Student: The target is the ribonuclease P protein component from Pseudomonadota: MAVRVRRLMVRSDFLKVKLGRRASTQSFVVQYLDVEAEDGLAVGFTASTKGVGNAVARNRARRRLKAVFDEVCRLNPDAAGQGKWLVLVAKAPILEIDYKYLVKDMRKALTEAGITC

The starting nanobody, numbered sequentially, is: QVQLQESGGGLVQAGGSLRLSCAASGTIYIITVMGWYRQAPGKERELVASIDSGGTPDYADSVKGRFTISRDNAKNTVYLQMNSLKPEDTAVYYCAVVAEPRGRKYSLYLYWGQGTQVTVSS

Structure prediction before any mutation:
């Protein structure tokens, strides 16, 4: 059975992934851990006040990260079977960067993290 | 349940070396990543180094080139070789482990050691 991409929602899960590896771009960071393949792919999205700004800015940052991750990876039927936990951490430039460059950066960062999309 | 036993801390002169170790024991589990955090007085805990199950390390910028992390999977033990120590490295060092219990999907647990003091005198 294919495993759907899960959403990481709680701070304790983000803390676990923080101990893992990271791939950085100009507008976000991908933190990642390898897990057993049967657990599949899980992804969380986060933005901090210090890194991004107020609640409106943080919500926008998370929405942009989710949208580009969905386009690049989540909607590929083969993505969910990969044993990875990811946390995407927004940086302030994500609020202004053109979406087409965000897509390019996401493809490169996920490839560096060893994720096939 | 996983228990962590740290050792190897102590007092050392600036420029010296110490080797920390942390052995993980307990319930049957898969250790996904092991690493070291440190906390100096009055400061937030910070990640120093981590190493995944395949042996790939990652380091904080402040310790790159001076510290080396390694692990012995047969002993479930992680090591931190700390060379060229500076007074700024003075902190309590905490072993951290992310583990996946066998037979339980979607469950990762984070375990902490009790800490070992490293003091670097000038």
């Amino acid at each position: 059975m294919a495993v759907r991409v899960r959403r990481l929602m709680v701070r304790s899960d983000f803390l676990k992934v923080k101990l893992g590896r990271r791939a950085s771009t100009q507008s976000f960071v991908v933190q990642y851990l390898d897990v057993e393949a049967e657990d599949g792919l899980a992804v969380g999205f986060t933005a901090s006040t210090k890194g991004v700004g107020n609640a409106v800015a943080r919500n926008r940052a998370r929405r942009r990260l989710k949208a580009v991750f969905d386009e690049v990876c989540r909607l590929n039927p083969d993505a969910a079977g990969q044993g990875k936990w990811l946390v995407l951490v927004a940086k302030a430039p994500i609020l202004e960067i053109d979406y087409k460059y965000l897509v390019k950066d996401m493809r490169k960062a996920l490839t560096e993290a060893g994720i096939t999309c | 349940q996983v228990q962590l036993q740290e050792s190897g801390g102590g007092l050392v002169q600036a420029g010296g070396s110490l080797r920390l170790s942390c052995a993980a024991s307990g319930t049957i589990y898969i250790i996904t990543v092991m690493g070291w955090y440190r906390q100096a007085p009055g400061k937030e805990r910070e990640l120093v180094a981590s190493i995944d199950s395949g042996g790939t390390p990652d380091y904080a910028d402040s310790v790159k080139g001076r510290f080396t992390i390694s692990r012995d999977n047969a002993k479930n033990t992680v090591y931190l070789q700390m060379n060229s120590l500076k007074p700024e490295d003075t902190a309590v060092y905490y072993c951290a482990v992310v583990a996946e219990p066998r037979g339980r999907k979607y469950s990762l647990y984070l375990y902490w050691g009790q800490g070992t003091q490293v003091t670097v005198s000038s």

All structures and binding effects here are computed, not measured.

What does Tyr106Asp + Leu108Gln + Tyr109Ser do to the nanobody?

Tutor: Predicted affinity decreases sharply. In CDR3, Tyr106 originally rests against target Arg6 and Asp39, Leu108 against target Val35 and Trp85, and Tyr109 only grazes target Lys16. The mutant has no reliable pose, but shedding hydrophobic surface and putting an acid near Asp39 are plausible costs.

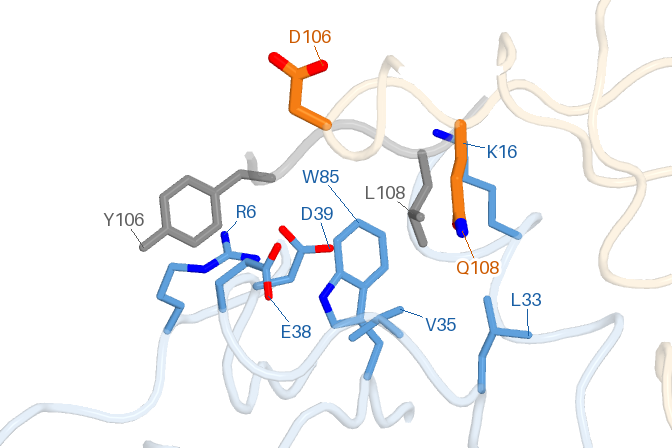
Leu108Gln and Tyr106Asp near target Arg6, Val35, Asp39 and Trp85, with old side chains gray, new ones orange and target residues blue. The close-ups each come from a single predicted structure, whose polar contacts are dashed; the text goes by what most predictions agree on, which may be fewer bonds.

Student: What about Ser50Glu + Thr56Asn + Tyr106Asn + Leu108Phe?

Tutor: It is a far poorer predicted binder, with uncertain placement. In CDR2, the baseline's Ser50 touches target Leu19 and hydrogen-bonds to its backbone, while Thr56 meets target Arg21. Glutamate may be too large beside Leu19, though the CDR3 replacements could equally be responsible.

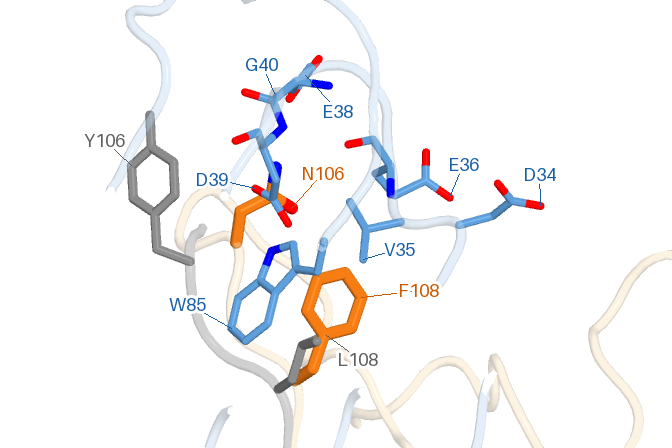
Leu108Phe and Tyr106Asn, overlaid on the baseline pose, near target Val35, Asp39 and Trp85.

Student: And Leu108Trp alone?

Tutor: It is predicted to bind much more weakly. Besides its hydrophobic contacts, Leu108 makes a backbone hydrogen bond to target Lys16. No dependable pose emerges with tryptophan, suggesting that fit matters here as well as hydrophobicity.

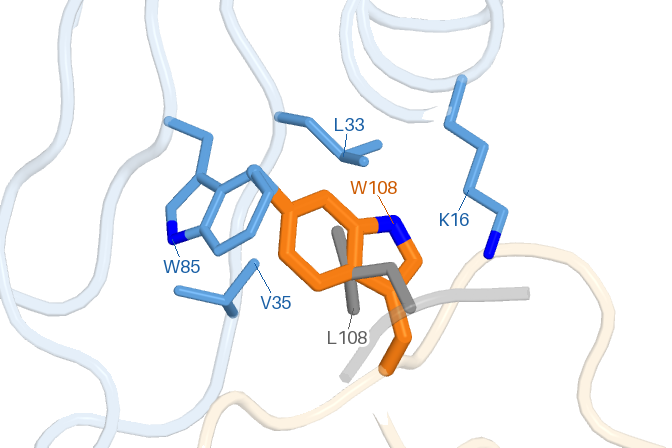
Leu108Trp near target Lys16, Val35 and Trp85.

Student: How does Leu110Val fare?

Tutor: It underperforms badly in silico. Leu110 in CDR3 lies against target Lys16, whose long hydrocarbon stem can support a leucine. Valine may be too short to reach, although its contacts are unresolved.

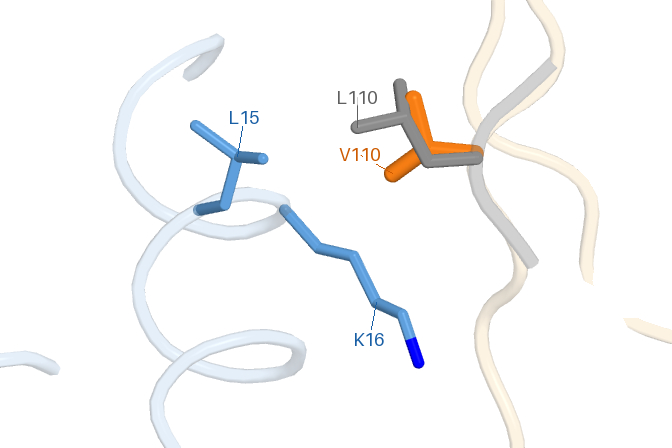
Leu110Val, overlaid on the baseline pose, near target Leu15 and Lys16.

Student: What happens with Val33Phe + Val98Tyr + Leu108Ile?

Tutor: The combination is predicted to be very damaging. Val33 in CDR1 nestles against target Leu19 and Leu33, and Val98 in CDR3 against target Lys16. Aromatic rings might crowd these sites, and isoleucine branches differently from leucine, but there is no trustworthy pose to check.

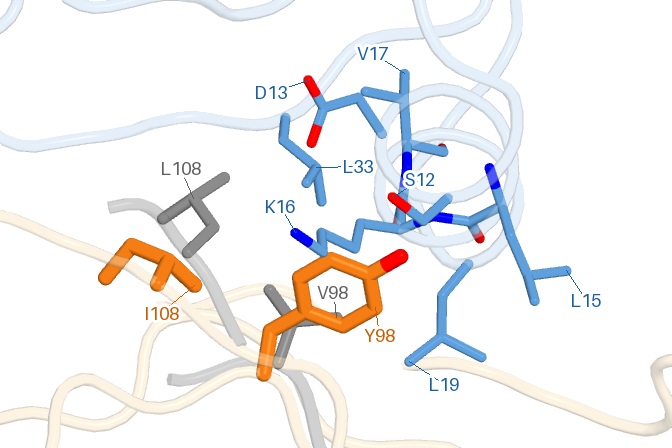
Leu108Ile and Val98Tyr, overlaid on the baseline pose, near target Lys16, Leu19 and Leu33.

Student: And Val97Thr + Lys105Phe + Leu110Arg?

Tutor: Predicted affinity decreases steeply, leaving the pose uncertain. Val97 has no lasting target contact, whereas Lys105 touches target Glu38. The mutant removes a positive charge near that acid and may place another beside target Lys16; either could hurt.

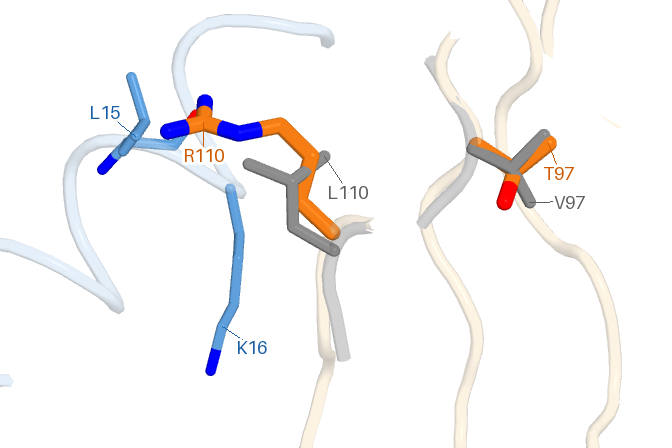
Leu110Arg and Val97Thr, overlaid on the baseline pose, near target Leu15 and Lys16.

Student: What does Thr32Asp do?

Tutor: It makes a much poorer predicted binder. Thr32 in CDR1 leans on target Leu33. Aspartate cannot be placed reliably, but repulsion from neighboring target Asp34 is a reasonable guess.

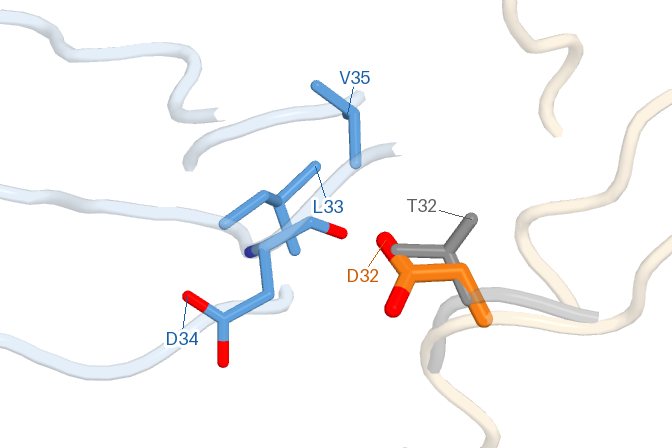
Thr32Asp, overlaid on the baseline pose, near target Leu33 and Asp34.

Student: How about Val33Leu + Asp52Glu + Tyr109His?

Tutor: This mutant is predicted to bind more weakly, again without a settled pose. Leucine adds bulk against target Leu19 and Leu33, and glutamate preserves the like charge that Asp52 in CDR2 holds near target Asp34. Their effects cannot be separated from the histidine's.

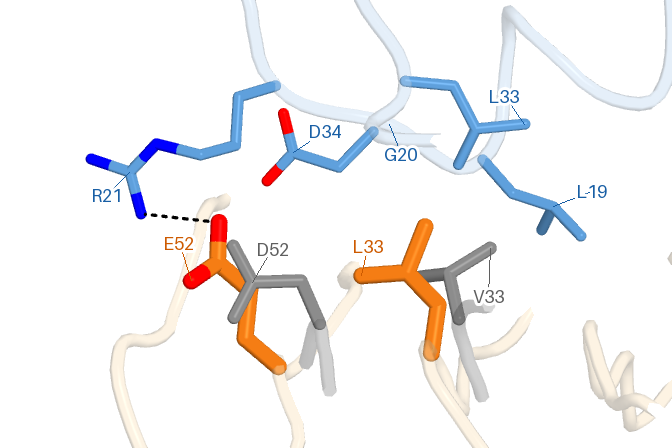
Val33Leu and Asp52Glu near target Leu19, Leu33 and Asp34.

Student: And Thr56Ser + Lys105Pro + Leu108Asp?

Tutor: It underperforms heavily in silico. The original residues touch target Arg21, Glu38 and the Val35–Trp85 patch, respectively. Burying aspartate against that hydrophobic patch could be costly, though the new contacts are unknown.

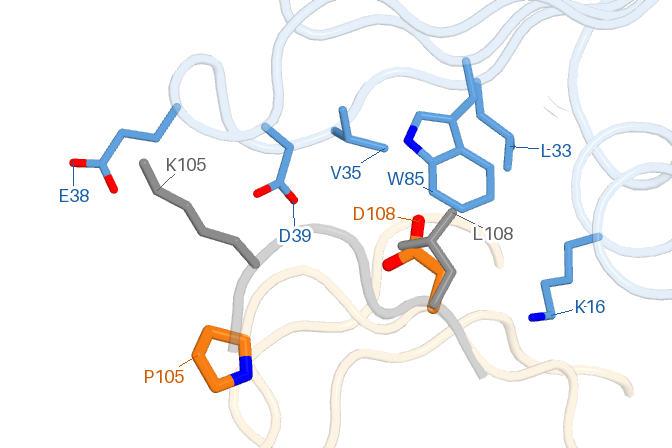
Leu108Asp and Lys105Pro, overlaid on the baseline pose, near target Val35, Glu38 and Trp85.

Student: What comes of Ser50Gly + Asp58Glu + Glu100Tyr?

Tutor: Predicted affinity increases, and this becomes the baseline. In CDR3, Tyr100 keeps glutamate's hydrogen bond to the backbone of target Glu36 while removing a negative charge near Glu36 and Asp39. In CDR2, the longer Glu58 retains the salt bridge to target Arg22, adds a hydrogen bond to its backbone, and touches target Arg21. Gly50 gives up serine's bond to target Leu19.

Elsewhere, the nanobody's Tyr37 and Tyr59 gain hydrogen bonds to target Leu15 and Arg22, respectively, while Ile30 loosens from target Glu36. Charge relief and longer reach may both help, but neither is isolated.

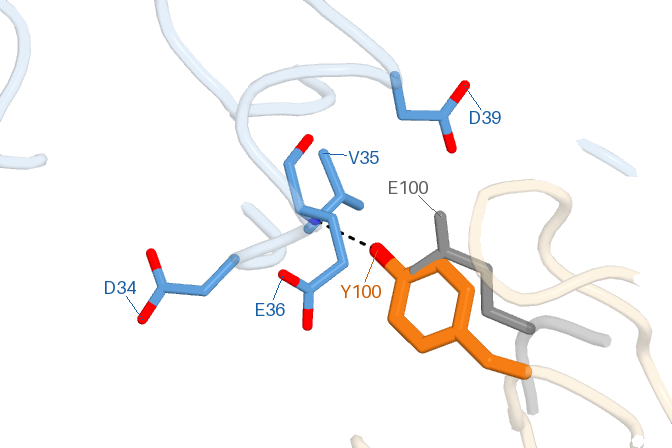
Glu100Tyr near target Glu36 and Asp39.

Student: From there, what about Ile30Leu + Thr32Arg + Tyr100Val?

Tutor: It is predicted to bind far more weakly. Ile30 and Thr32 now only brush the target, whereas Tyr100 lies against target Glu36. Valine may lose that contact, or arginine may not fit; the pose is too uncertain to tell.

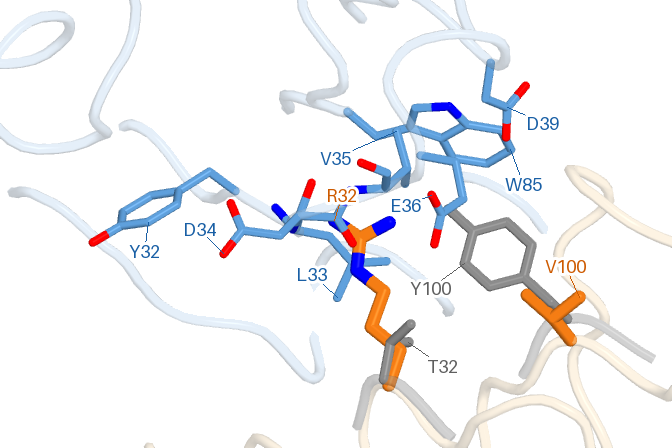
Thr32Arg and Tyr100Val, overlaid on the baseline pose, near target Leu33, Asp34 and Glu36.

Student: And Thr56Leu + Val98Arg + Leu108Ser + Tyr109Glu?

Tutor: Together they are predicted to be highly damaging, and no convincing pose results. Arginine brings positive charge to where Val98 meets target Lys16, and serine probably cannot cover target Val35 and Trp85 as leucine does. The other replacements may contribute too.

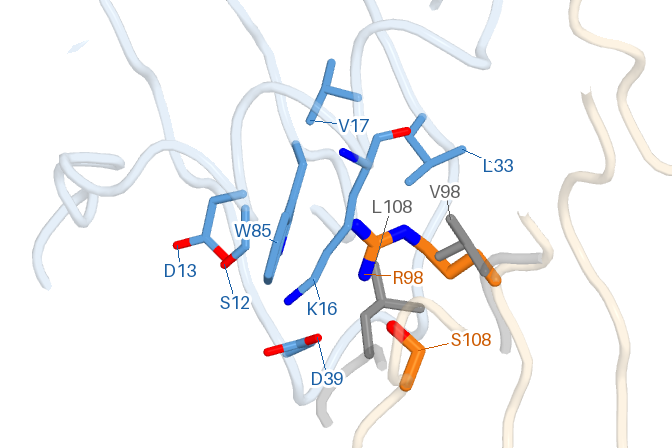
Val98Arg and Leu108Ser, overlaid on the baseline pose, near target Lys16 and Trp85.

Student: What does Thr32Asn do?

Tutor: It is a far better predicted binder and becomes the baseline. Threonine only skims target Leu33 and Asp34, but asparagine hydrogen-bonds to the Asp34 backbone. The nanobody's Asp52 loses some packing against target Arg21. Asparagine resembles aspartate in size, so their opposite outcomes, albeit on different baselines, suggest that a neutral hydrogen-bond donor suits this spot.

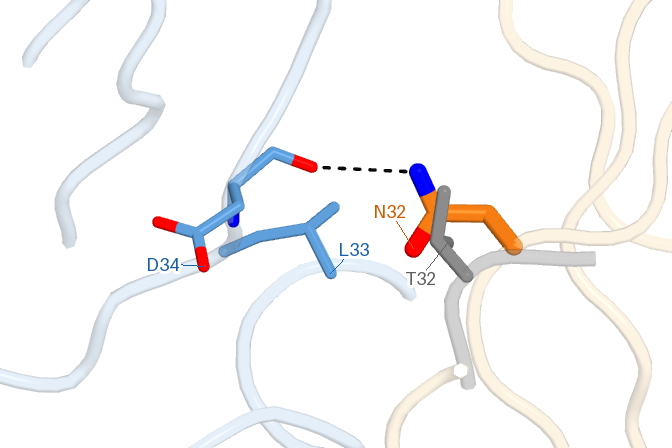
Thr32Asn near target Leu33 and Asp34.

Student: How does Gly50Arg + Ile51Met + Leu110Gly compare?

Tutor: Predicted affinity decreases greatly. Gly50 and Ile51 make only glancing contact with target Leu19, while Leu110 now covers target Leu15 and Lys16. Arginine could crowd the first site and glycine leave the second bare, though no firm pose supports either reading.

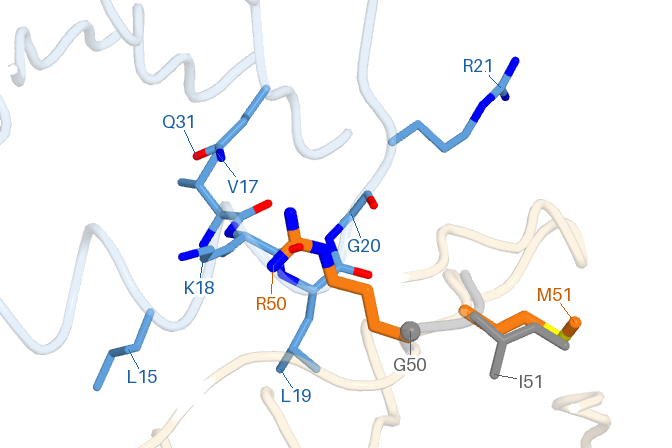
Gly50Arg and Ile51Met, overlaid on the baseline pose, near target Lys18, Leu19 and Arg21.

Student: And Ile30Arg + Asp52Ala + Lys105Pro + Tyr106Gly?

Tutor: This set is predicted to be advantageous and is carried forward. Where Ile30 has no lasting contact, arginine forms a salt bridge with target Glu36. Ala52 loses the salt bridge that aspartate makes with target Arg21 in the baseline, but Glu58 gains one there. Pro105 and Gly106 largely withdraw from target Glu38 and Asp39, so those contacts seem dispensable in this setting. The new charge pairs may explain the gain, though no single replacement can take credit.

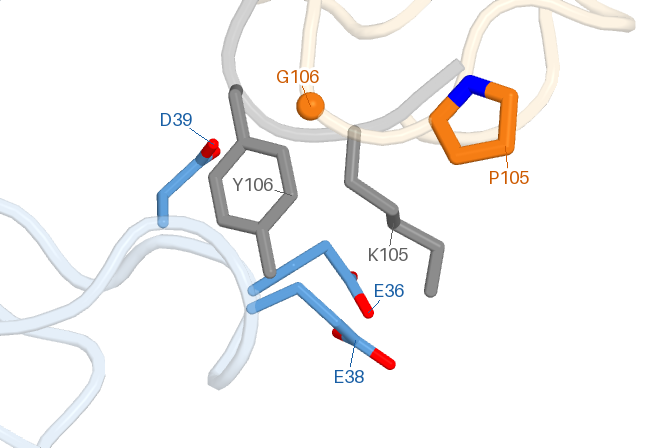
Tyr106Gly and Lys105Pro near target Glu38 and Asp39.

Student: What about Tyr59Phe + Val98Leu + Tyr100Arg + Leu108Phe?

Tutor: It underperforms by a wide margin in silico. Phe59 keeps its backbone bond to target Arg22, and Leu98 adds contact with target Leu33. Arg100 pairs with target Glu38 but loses tyrosine's hydrogen bonds to Glu36 and Asp39. Phe108 keeps the backbone bond to target Lys16 yet trades packing on Lys16 and Trp85 for Val35. Glu58 also loses its salt bridge to target Arg21. These losses apparently outweigh the additions.

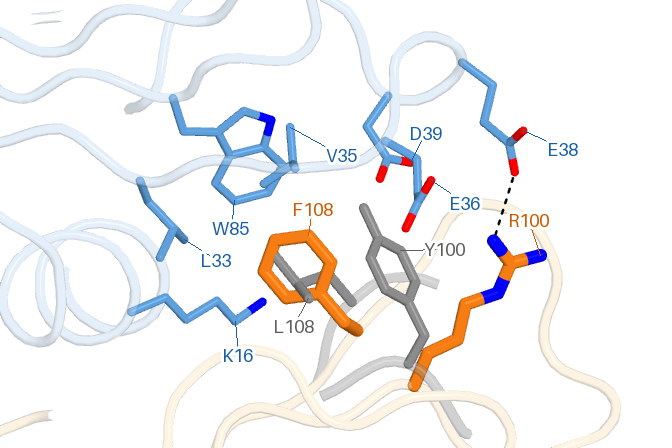
Leu108Phe and Tyr100Arg near target Val35, Glu36, Glu38, Asp39 and Trp85.

Student: Which design is best overall?

Tutor: The one carrying Ile30Arg + Thr32Asn + Ser50Gly + Asp52Ala + Asp58Glu + Glu100Tyr + Lys105Pro + Tyr106Gly. It is predicted to bind far more tightly than the start, with a confidently modelled interface.

Its sequence is: QVQLQESGGGLVQAGGSLRLSCAASGTIYRINVMGWYRQAPGKERELVAGIASGGTPEYADSVKGRFTISRDNAKNTVYLQMNSLKPEDTAVYYCAVVAYPRGRPGSLYLYWGQGTQVTVSS

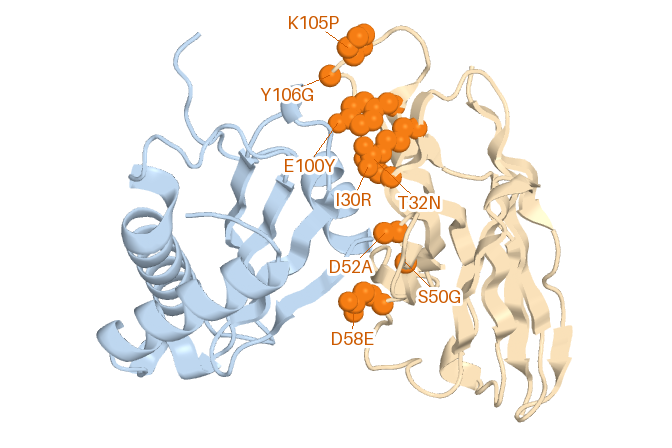
The final complex, with the target pale blue, the nanobody pale orange and side chains that differ from the start as orange spheres.

Student: So what does this target want from a binder?

Tutor: The predictions favor close hydrophobic packing on the target's Leu15–Leu19 helix and nearby Leu33 and Trp85, supplied by the nanobody's Val33, Tyr37, Leu47, Ala96, Val98, Leu108, Leu110 and Trp112. Around that, they favor a neutral donor, Asn32, for the target's Asp34 backbone. With less certainty, because these arrive in combinations, they favor Glu58 reaching target Arg21 and Arg22, Arg30 pairing with target Glu36, and an uncharged Tyr100 hydrogen-bonding to target Glu36 and Asp39.

They argue against an acid at nanobody position 32, tryptophan at 108 and valine at 110, each damaging on its own in silico. More tentatively, they disfavor large charged residues at 50 and any departure from leucine at 108 or 110.